# Redesigning a minibinder against a type I restriction endonuclease

The target is a type I restriction endonuclease sequence from *Mycobacterium timonense*.

Target sequence: LTGPQIAPGVEDGRRSWDDIVLPDRMLAKMRELNPHVPGEYLDQARAAIIQPQSQDAIAENYRIHKILVEGYRGISYIDADGIEQNPTIRLVSHRPEDNEFLAVQQVTVRTTEHQRRFDVVLYLNGMPVA

Starting binder: GIVPLSLEELKALSDDLFENVEELAKRVLEESGEDWEDWRIRIEFLSQLRLGDGVYLDRFALYLDNPETGERFIPLIAALDTEDQ

Computed backbone of the complex, before any changes:
């Protein structure tokens, strides 16, 4: 595998990082890492993580990366036993073998006035990281 | 193509690319078809992901902007880091 490993960050809050996420792989890994959270809430978490929250690219890059480090905490529900659950949704495992690393070639991203082509993008659990 | 990577392969790729942060930013711009002299380059650390067994992924953003055009390009780069002890 050759070429530089770069990935788009969040630019203008919407048309870069979130356009090239591999959402099915992200959800699959979320299910593996959070086996006690019902799938409908993992779907909601994935959507909330991907959806831009600000037009400030610096703030959005920081938001995304804090979630990768600490997990996502925006889910609350009442389970079948009537008990409130507030899980931290894990996106990255602390066991190296449980994470999926992929190199994907020739990824195209549209920005405001340009298309950018990235020769190789590295993914961790469906999320572009370099 | 989609190529699964081992941590060993990822480290080898990381080592090949991560030499000097400023030089990497210039290379990224040139490979994007840009003249790096027209761009301001700022590199900031974003996060360190702990992958377990003393393995970390240090992640950076390259904040690239062209003051003449107002264009911004904020690619991510990463380096795999391991504890030697």
């Amino acid at each position: 595998l050759t070429g530089p490993q770069i990935a788009p960050g969040v630019e203008d809050g919407r048309r870069s990082w979130d356009d090239i996420v591999l959402p099915d792989r992200m959800l699959a890994k979320m299910r593996e890492l959070n086996p006690h959270v019902p799938g409908e809430y993992l779907d909601q978490a994935r959507a909330a993580i991907i959806q831009p929250q600000s037009q400030d690219a610096i703030a959005e890059n920081y938001r995304i990366h804090k979630i990768l480090v600490e997990g996502y905490r925006g889910i609350s529900y009442i389970d079948a036993d009537g008990i409130e659950q507030n899980p931290t949704i894990r996106l990255v495992s602390h066991r190296p073998e449980d994470n999926e690393f992929l190199a994907v070639q020739q990824v195209t991203v549209r920005t405001t006035e340009h298309q950018r082509r990235f020769d190789v993008v590295l993914y961790l659990n469906g999320m572009p990281v370099a | 193509g989609i190529v699964p990577l081992s941590l060993e392969e990822l480290k080898a790729l990381s080592d090949d690319l991560f030499e000097n942060v400023e030089e990497l930013a210039k290379r990224v711009l040139e490979e994007s078809g840009e003249d790096w002299e027209d761009w301001r380059i700022r590199i900031e650390f974003l996060s360190q992901l702990r992958l377990g067994d003393g393995v970390y992924l240090d992640r950076f953003a390259l904040y690239l902007d062209n003051p003449e055009t107002g264009e911004r390009f904020i690619p991510l780069i990463a380096a795999l880091d391991t504890e030697d002890q």

All structures and binding outcomes here are computed predictions, with no experimental measurement behind them.

## 1. S47->G/L49->I/L76->F

In the starting binder, the first incumbent, these three strand residues all meet the target: S47 rests on H65, L49 on L68 and V69, and L76 on A7, with which it shares a backbone hydrogen bond. The binder bearing the substitutions is predicted to stick to the target better and becomes the incumbent.

I49 nestles among target H65, L68, V92 and L124, F76 lies against target N61, and G47 only grazes target H65. Binder R50 also reaches target H94. Isoleucine may fit its largely hydrophobic patch better, but no substitution can be credited alone.

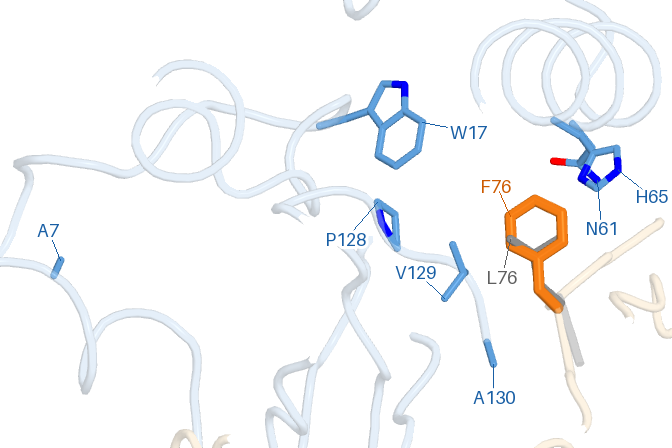
L76->F, with the old side chain gray, the new one orange, and target residues including A7, N61 and H65 blue. These views use one predicted model apiece and draw its polar contacts as dashes; the text counts only contacts that most of the models share.

## 2. I2->L/E34->K/R72->Y

Binder I2, in the first strand, contacts target L102 and V104. Loop residue E34 forms a salt bridge with target R116, and strand residue R72 brushes target I58. Predicted binding holds steady, and the incumbent stays.

L2 adds target L22 and Y72 meets target G3, but the salt bridge disappears, as does the backbone hydrogen bond from binder G1 to target Q105. Gains and losses may cancel.

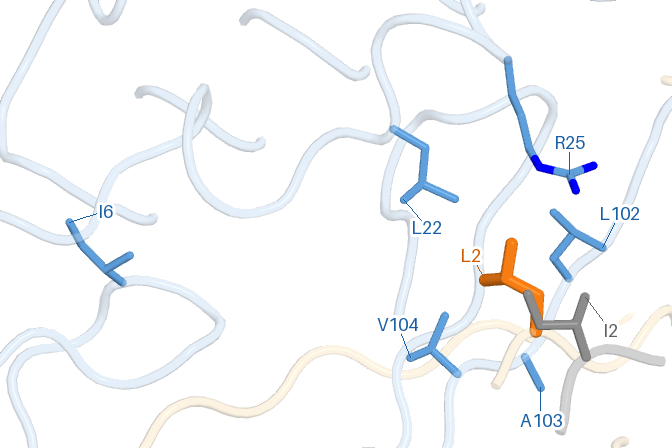
I2->L beside target L22, L102 and V104.

## 3. F76->M

F76, in the binder's last strand, lies against target N61. Carrying methionine there, the binder is expected to bind worse than the incumbent, so phenylalanine stays.

M76 only skims target P128 and A130, and binder R50 leaves target H94. A rigid ring probably offers a steadier contact surface than a flexible chain.

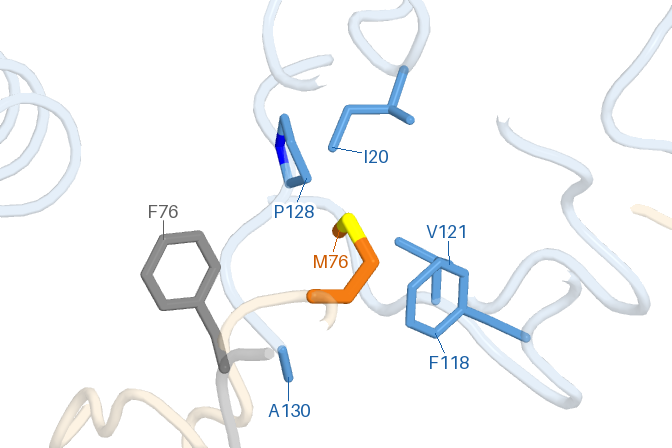
F76->M near target P128 and A130, with the old binder laid onto the new pose.

## 4. L5->W

Binder L5, in the loop after the first strand, hydrogen-bonds backbone to backbone with target F101 and leans on target A103. As a result of the substitution, much predicted affinity is lost, and the incumbent stands.

The variant cannot be placed reliably on the target. Tryptophan is plausibly too bulky for a site where the two backbones approach so closely.

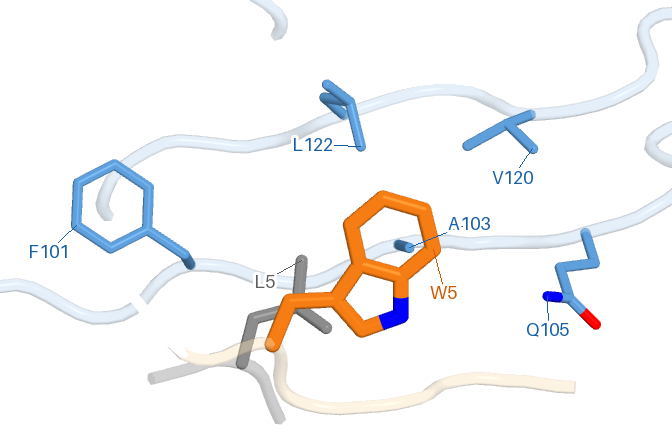
L5->W with target F101, A103 and L122.

## 5. L5->Q/E31->L/L51->A

Binder L5 holds target F101 and A103, helix residue E31 sits near the like-charged target D119, and strand residue L51 touches target F101. In the predictions, this combination appears to compromise binding severely, and it is discarded.

Again no trustworthy bound arrangement emerges. Making one leucine polar and shortening another may strip hydrophobic support from around target F101, although the three effects cannot be separated.

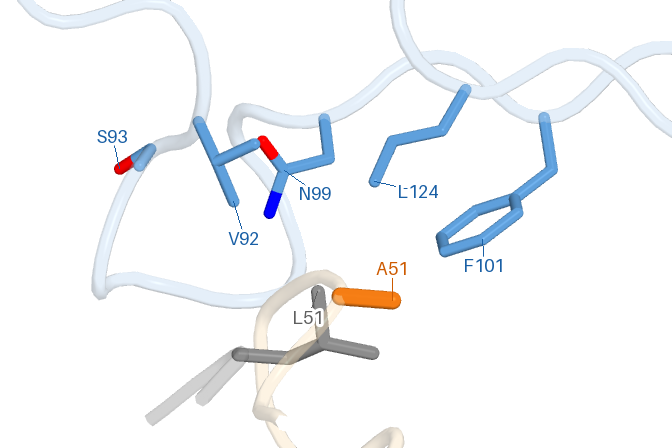
L51->A near target V92, F101 and L124, with the variant laid onto the incumbent's pose.

## 6. S32->D/I77->Y

S32, on the binder's helix, grazes target R116, while strand residue I77 grazes target V129 and A130. Benchmarked against the incumbent, the variant ranks lower for predicted binding and is dropped.

D32 forms a salt bridge with target R116, but binder E34 loses its own. Y77 finds no stable partner, the binder shifts, and its E71 leaves target H114. The new charge pair seems merely to replace an existing one.

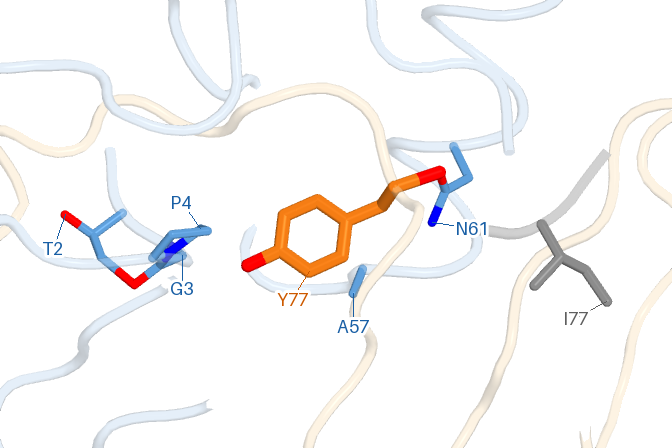
I77->Y with target P4, A57 and N61, the old binder laid onto the new pose.

## 7. V3->G/L5->V/L46->I

Binder V3 and L5 make backbone hydrogen bonds to target A103 and F101 respectively, and strand residue L46 contacts target Y62 and H65. The binder bearing these substitutions is predicted to stick far worse than the incumbent, which is retained.

Those interactions persist, but V5 rests on target F101 and L102 instead of A103. Binder I2 loses target L102, and binder E34 loses its salt bridge. Flexible glycine and shorter valine may loosen the N-terminal segment despite its intact hydrogen bonds.

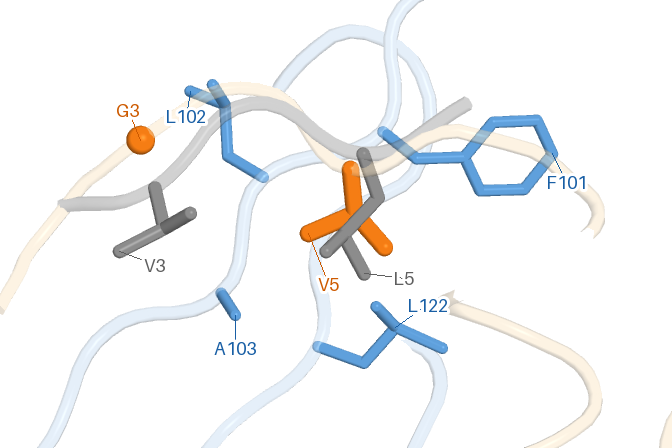
V3->G/L5->V alongside target F101, L102 and A103.

## 8. W39->Y

W39, in a binder loop, lightly touches target R116. With tyrosine, computed binding deteriorates versus the incumbent, so tryptophan stays.

Y39 makes no lasting target contact. The larger ring may reach arginine more readily, though so faint a contact is an incomplete explanation.

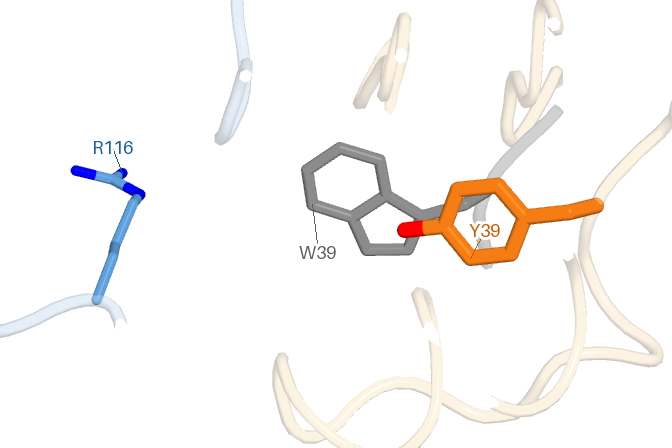
W39->Y with target R116.

## 9. I2->Y

Binder I2 sits on the hydrophobic target residues L102 and V104. Carrying tyrosine, the binder is modelled as binding worse, and the incumbent remains.

Y2 keeps both contacts and adds target L22, while binder G1 loses its hydrogen bond to target Q105. The same changes accompany leucine in variant 2 without a net penalty, so tyrosine's bulk or polarity may matter, unless that variant's other substitutions mask a cost.

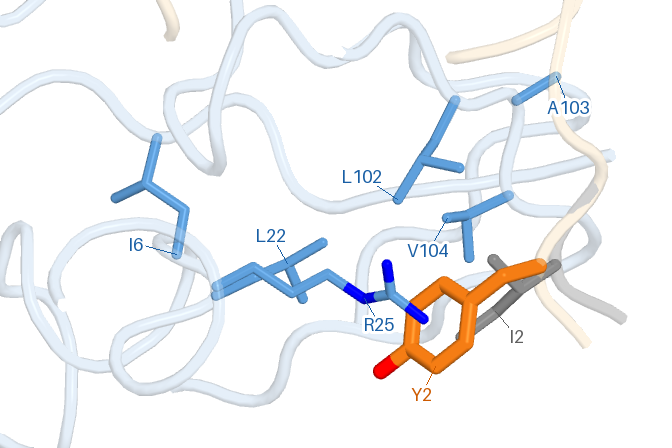
I2->Y beside target L22, L102 and V104.

## 10. L46->F

L46, in the binder's second strand, faces Y62 and H65 on a target helix. As a result of the substitution, predicted affinity is gained, and the variant becomes the incumbent.

F46 retains both partners and extends to target N61, while binder L51 and V55 settle against target P96. The broad aromatic ring probably covers the helix more fully, outweighing a lost contact between binder Y63 and target I58.

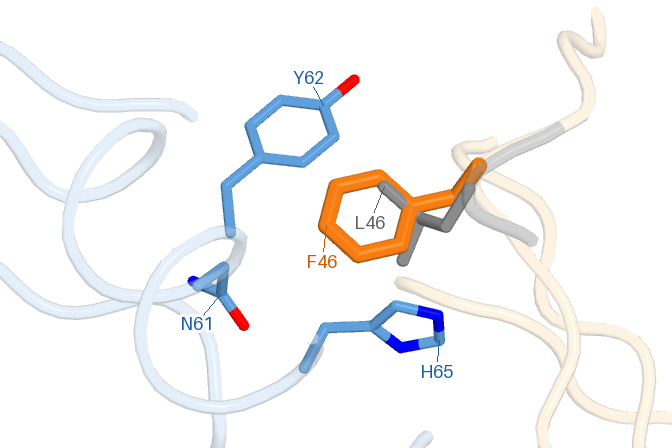
L46->F with target N61, Y62 and H65.

## 11. G1->E/I74->S

Binder G1 shares a backbone hydrogen bond with target Q105, and loop residue I74 just reaches target V10. By computation, the pair appears to compromise binding and is not kept.

E1 preserves the bond and also leans on target Q105, while S74 grazes target N61. These contacts do not explain the decline.

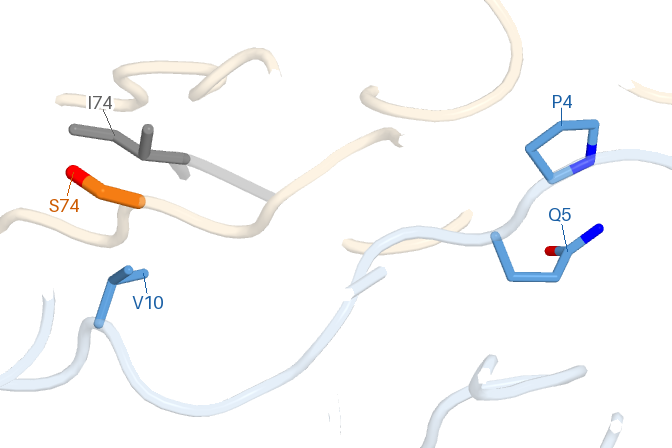
I74->S with target P4, Q5 and V10.

## 12. Q48->R/I74->V/A79->R

Binder strand residue Q48 brushes target H65 and V69, I74 brushes target V10, and A79, in the last strand, has no regular partner. Against the incumbent, the variant ranks higher for predicted binding and replaces it.

V74 now rests on target I58, although binder D53 leaves target P96. Neither arginine gains a contact. The hydrophobic pairing of valine with isoleucine is a plausible contributor, but the added positive charge could also matter.

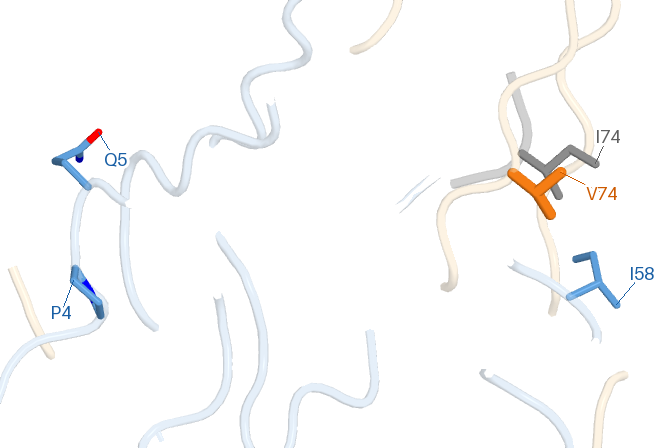
I74->V with target P4, Q5 and I58.

## 13. L7->Y/G47->H

Binder helix residue L7 lies on target P96 and F101, and G47 skims target H65. The binder bearing both substitutions is expected to stick far worse than the incumbent and is set aside.

Y7 keeps its partners and hydrogen-bonds to the backbone of target P96, while H47 hydrogen-bonds to target H65. However, binder F46 and I49 lose target H65, and binder V55 loses target P96. The larger side chains may win their hydrogen bonds by crowding out their neighbours.

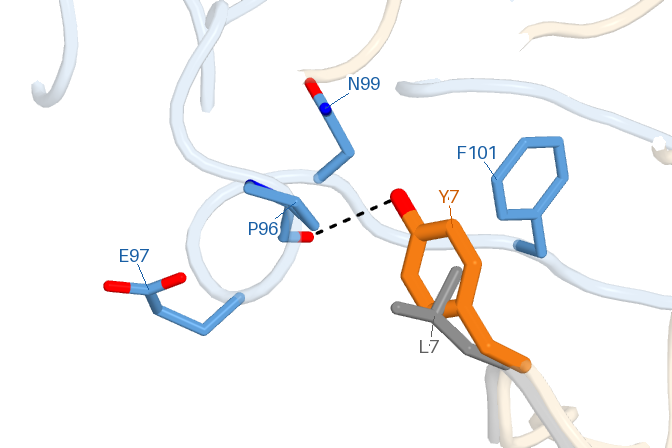
L7->Y beside target P96, E97 and F101.

## 14. E31->D/D35->N/E71->R

Binder E31 lies close to the like-charged target D119, whereas binder D35, in a loop, and E71, in a strand, lack stable target contacts. Modelled binding holds steady, leaving the incumbent unchanged.

D31 only grazes target R117, and N35 and R71 remain unengaged. These positions probably contribute little in this design.

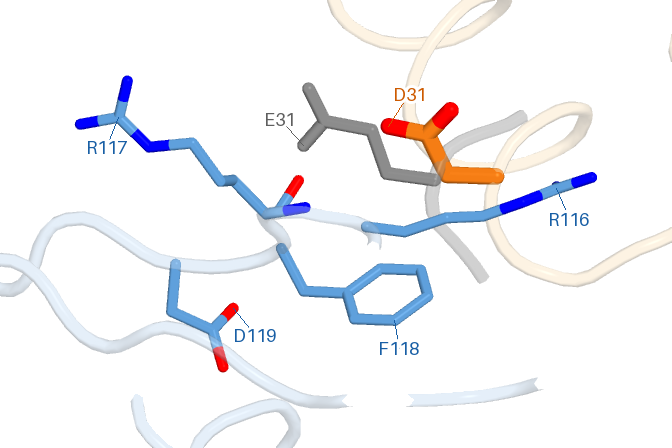
E31->D near target R117 and D119.

## 15. L7->K/F76->I/I77->V

Binder L7 covers target P96 and F101, F76 meets target N61, and I77 skims target A130. Carrying the three substitutions, the binder is predicted to bind far worse, so the incumbent stays.

I76 and V77 keep their predecessors' contacts, but K7 disengages and binder V55 loses target P96. A charged lysine likely suits this hydrophobic patch poorly, though removing the ring at binder position 76 may also cost, as in variant 3.

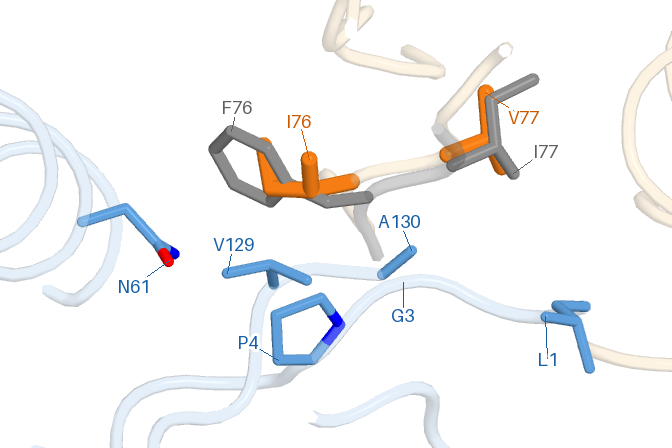
F76->I/I77->V with target N61, V129 and A130.

## 16. L24->D/V55->Y

L24, on the binder's helix, has no consistent target contact, while strand residue V55 touches target P96. With these substitutions, predicted affinity is gained, and the variant becomes the incumbent.

Y55 stays on target P96, and D24 meets target F118. Binder L5 now also rests on target F101, and binder V28 on target R116 and R117. Aromatic rings often stack well on proline, and the helix may be better seated, but neither substitution is tested alone.

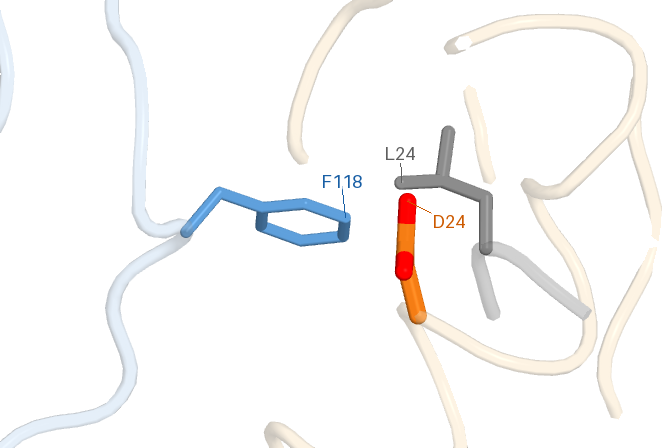
L24->D beside target F118.

## The final design and what the target wants

Variant 16 is the best overall, with a confidently modelled interface and far better predicted binding than the start. It carries L24->D/L46->F/S47->G/Q48->R/L49->I/V55->Y/I74->V/L76->F/A79->R.

Final binder: GIVPLSLEELKALSDDLFENVEEDAKRVLEESGEDWEDWRIRIEFFGRIRLGDGYYLDRFALYLDNPETGERFVPFIARLDTEDQ

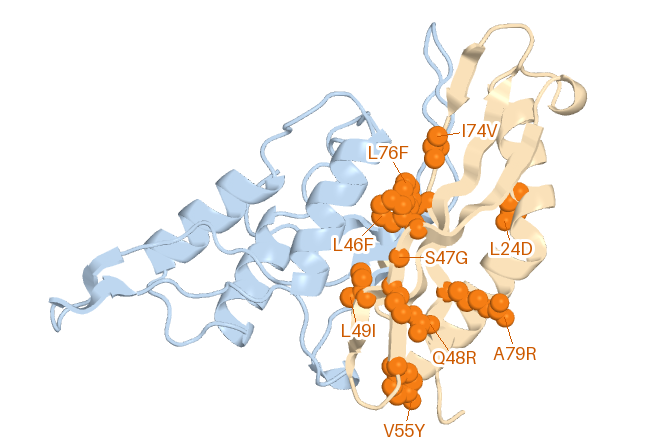
The final complex, with the target pale blue, the binder pale orange, and side chains that differ from the start as orange spheres.

The predictions favor an extended N-terminus in which binder G1, V3 and L5 pair with the backbone of target Q105, A103 and F101. Binder position 2 suits an aliphatic side chain, and positions 5 and 7 suit leucine. Every variant replacing either leucine fares far worse, though only L5->W is tested alone. Binder L51 and Y55 help cover the hydrophobic patch at target P96 and F101.

Along the target helix from I58 to L68, the clearest preferences are for phenylalanine at binder positions 46 and 76. Small G47 and branched, hydrophobic I49 and V74 are supported only in combination. Around target R116 to D119, the favored design keeps W39 and forms salt bridges through its E34 and R27.

The predictions argue against tryptophan at binder position 5, tyrosine at 2 or 39 and methionine at 76. Less directly, they disfavor a charge at position 7 and new polar bonds that displace existing contacts.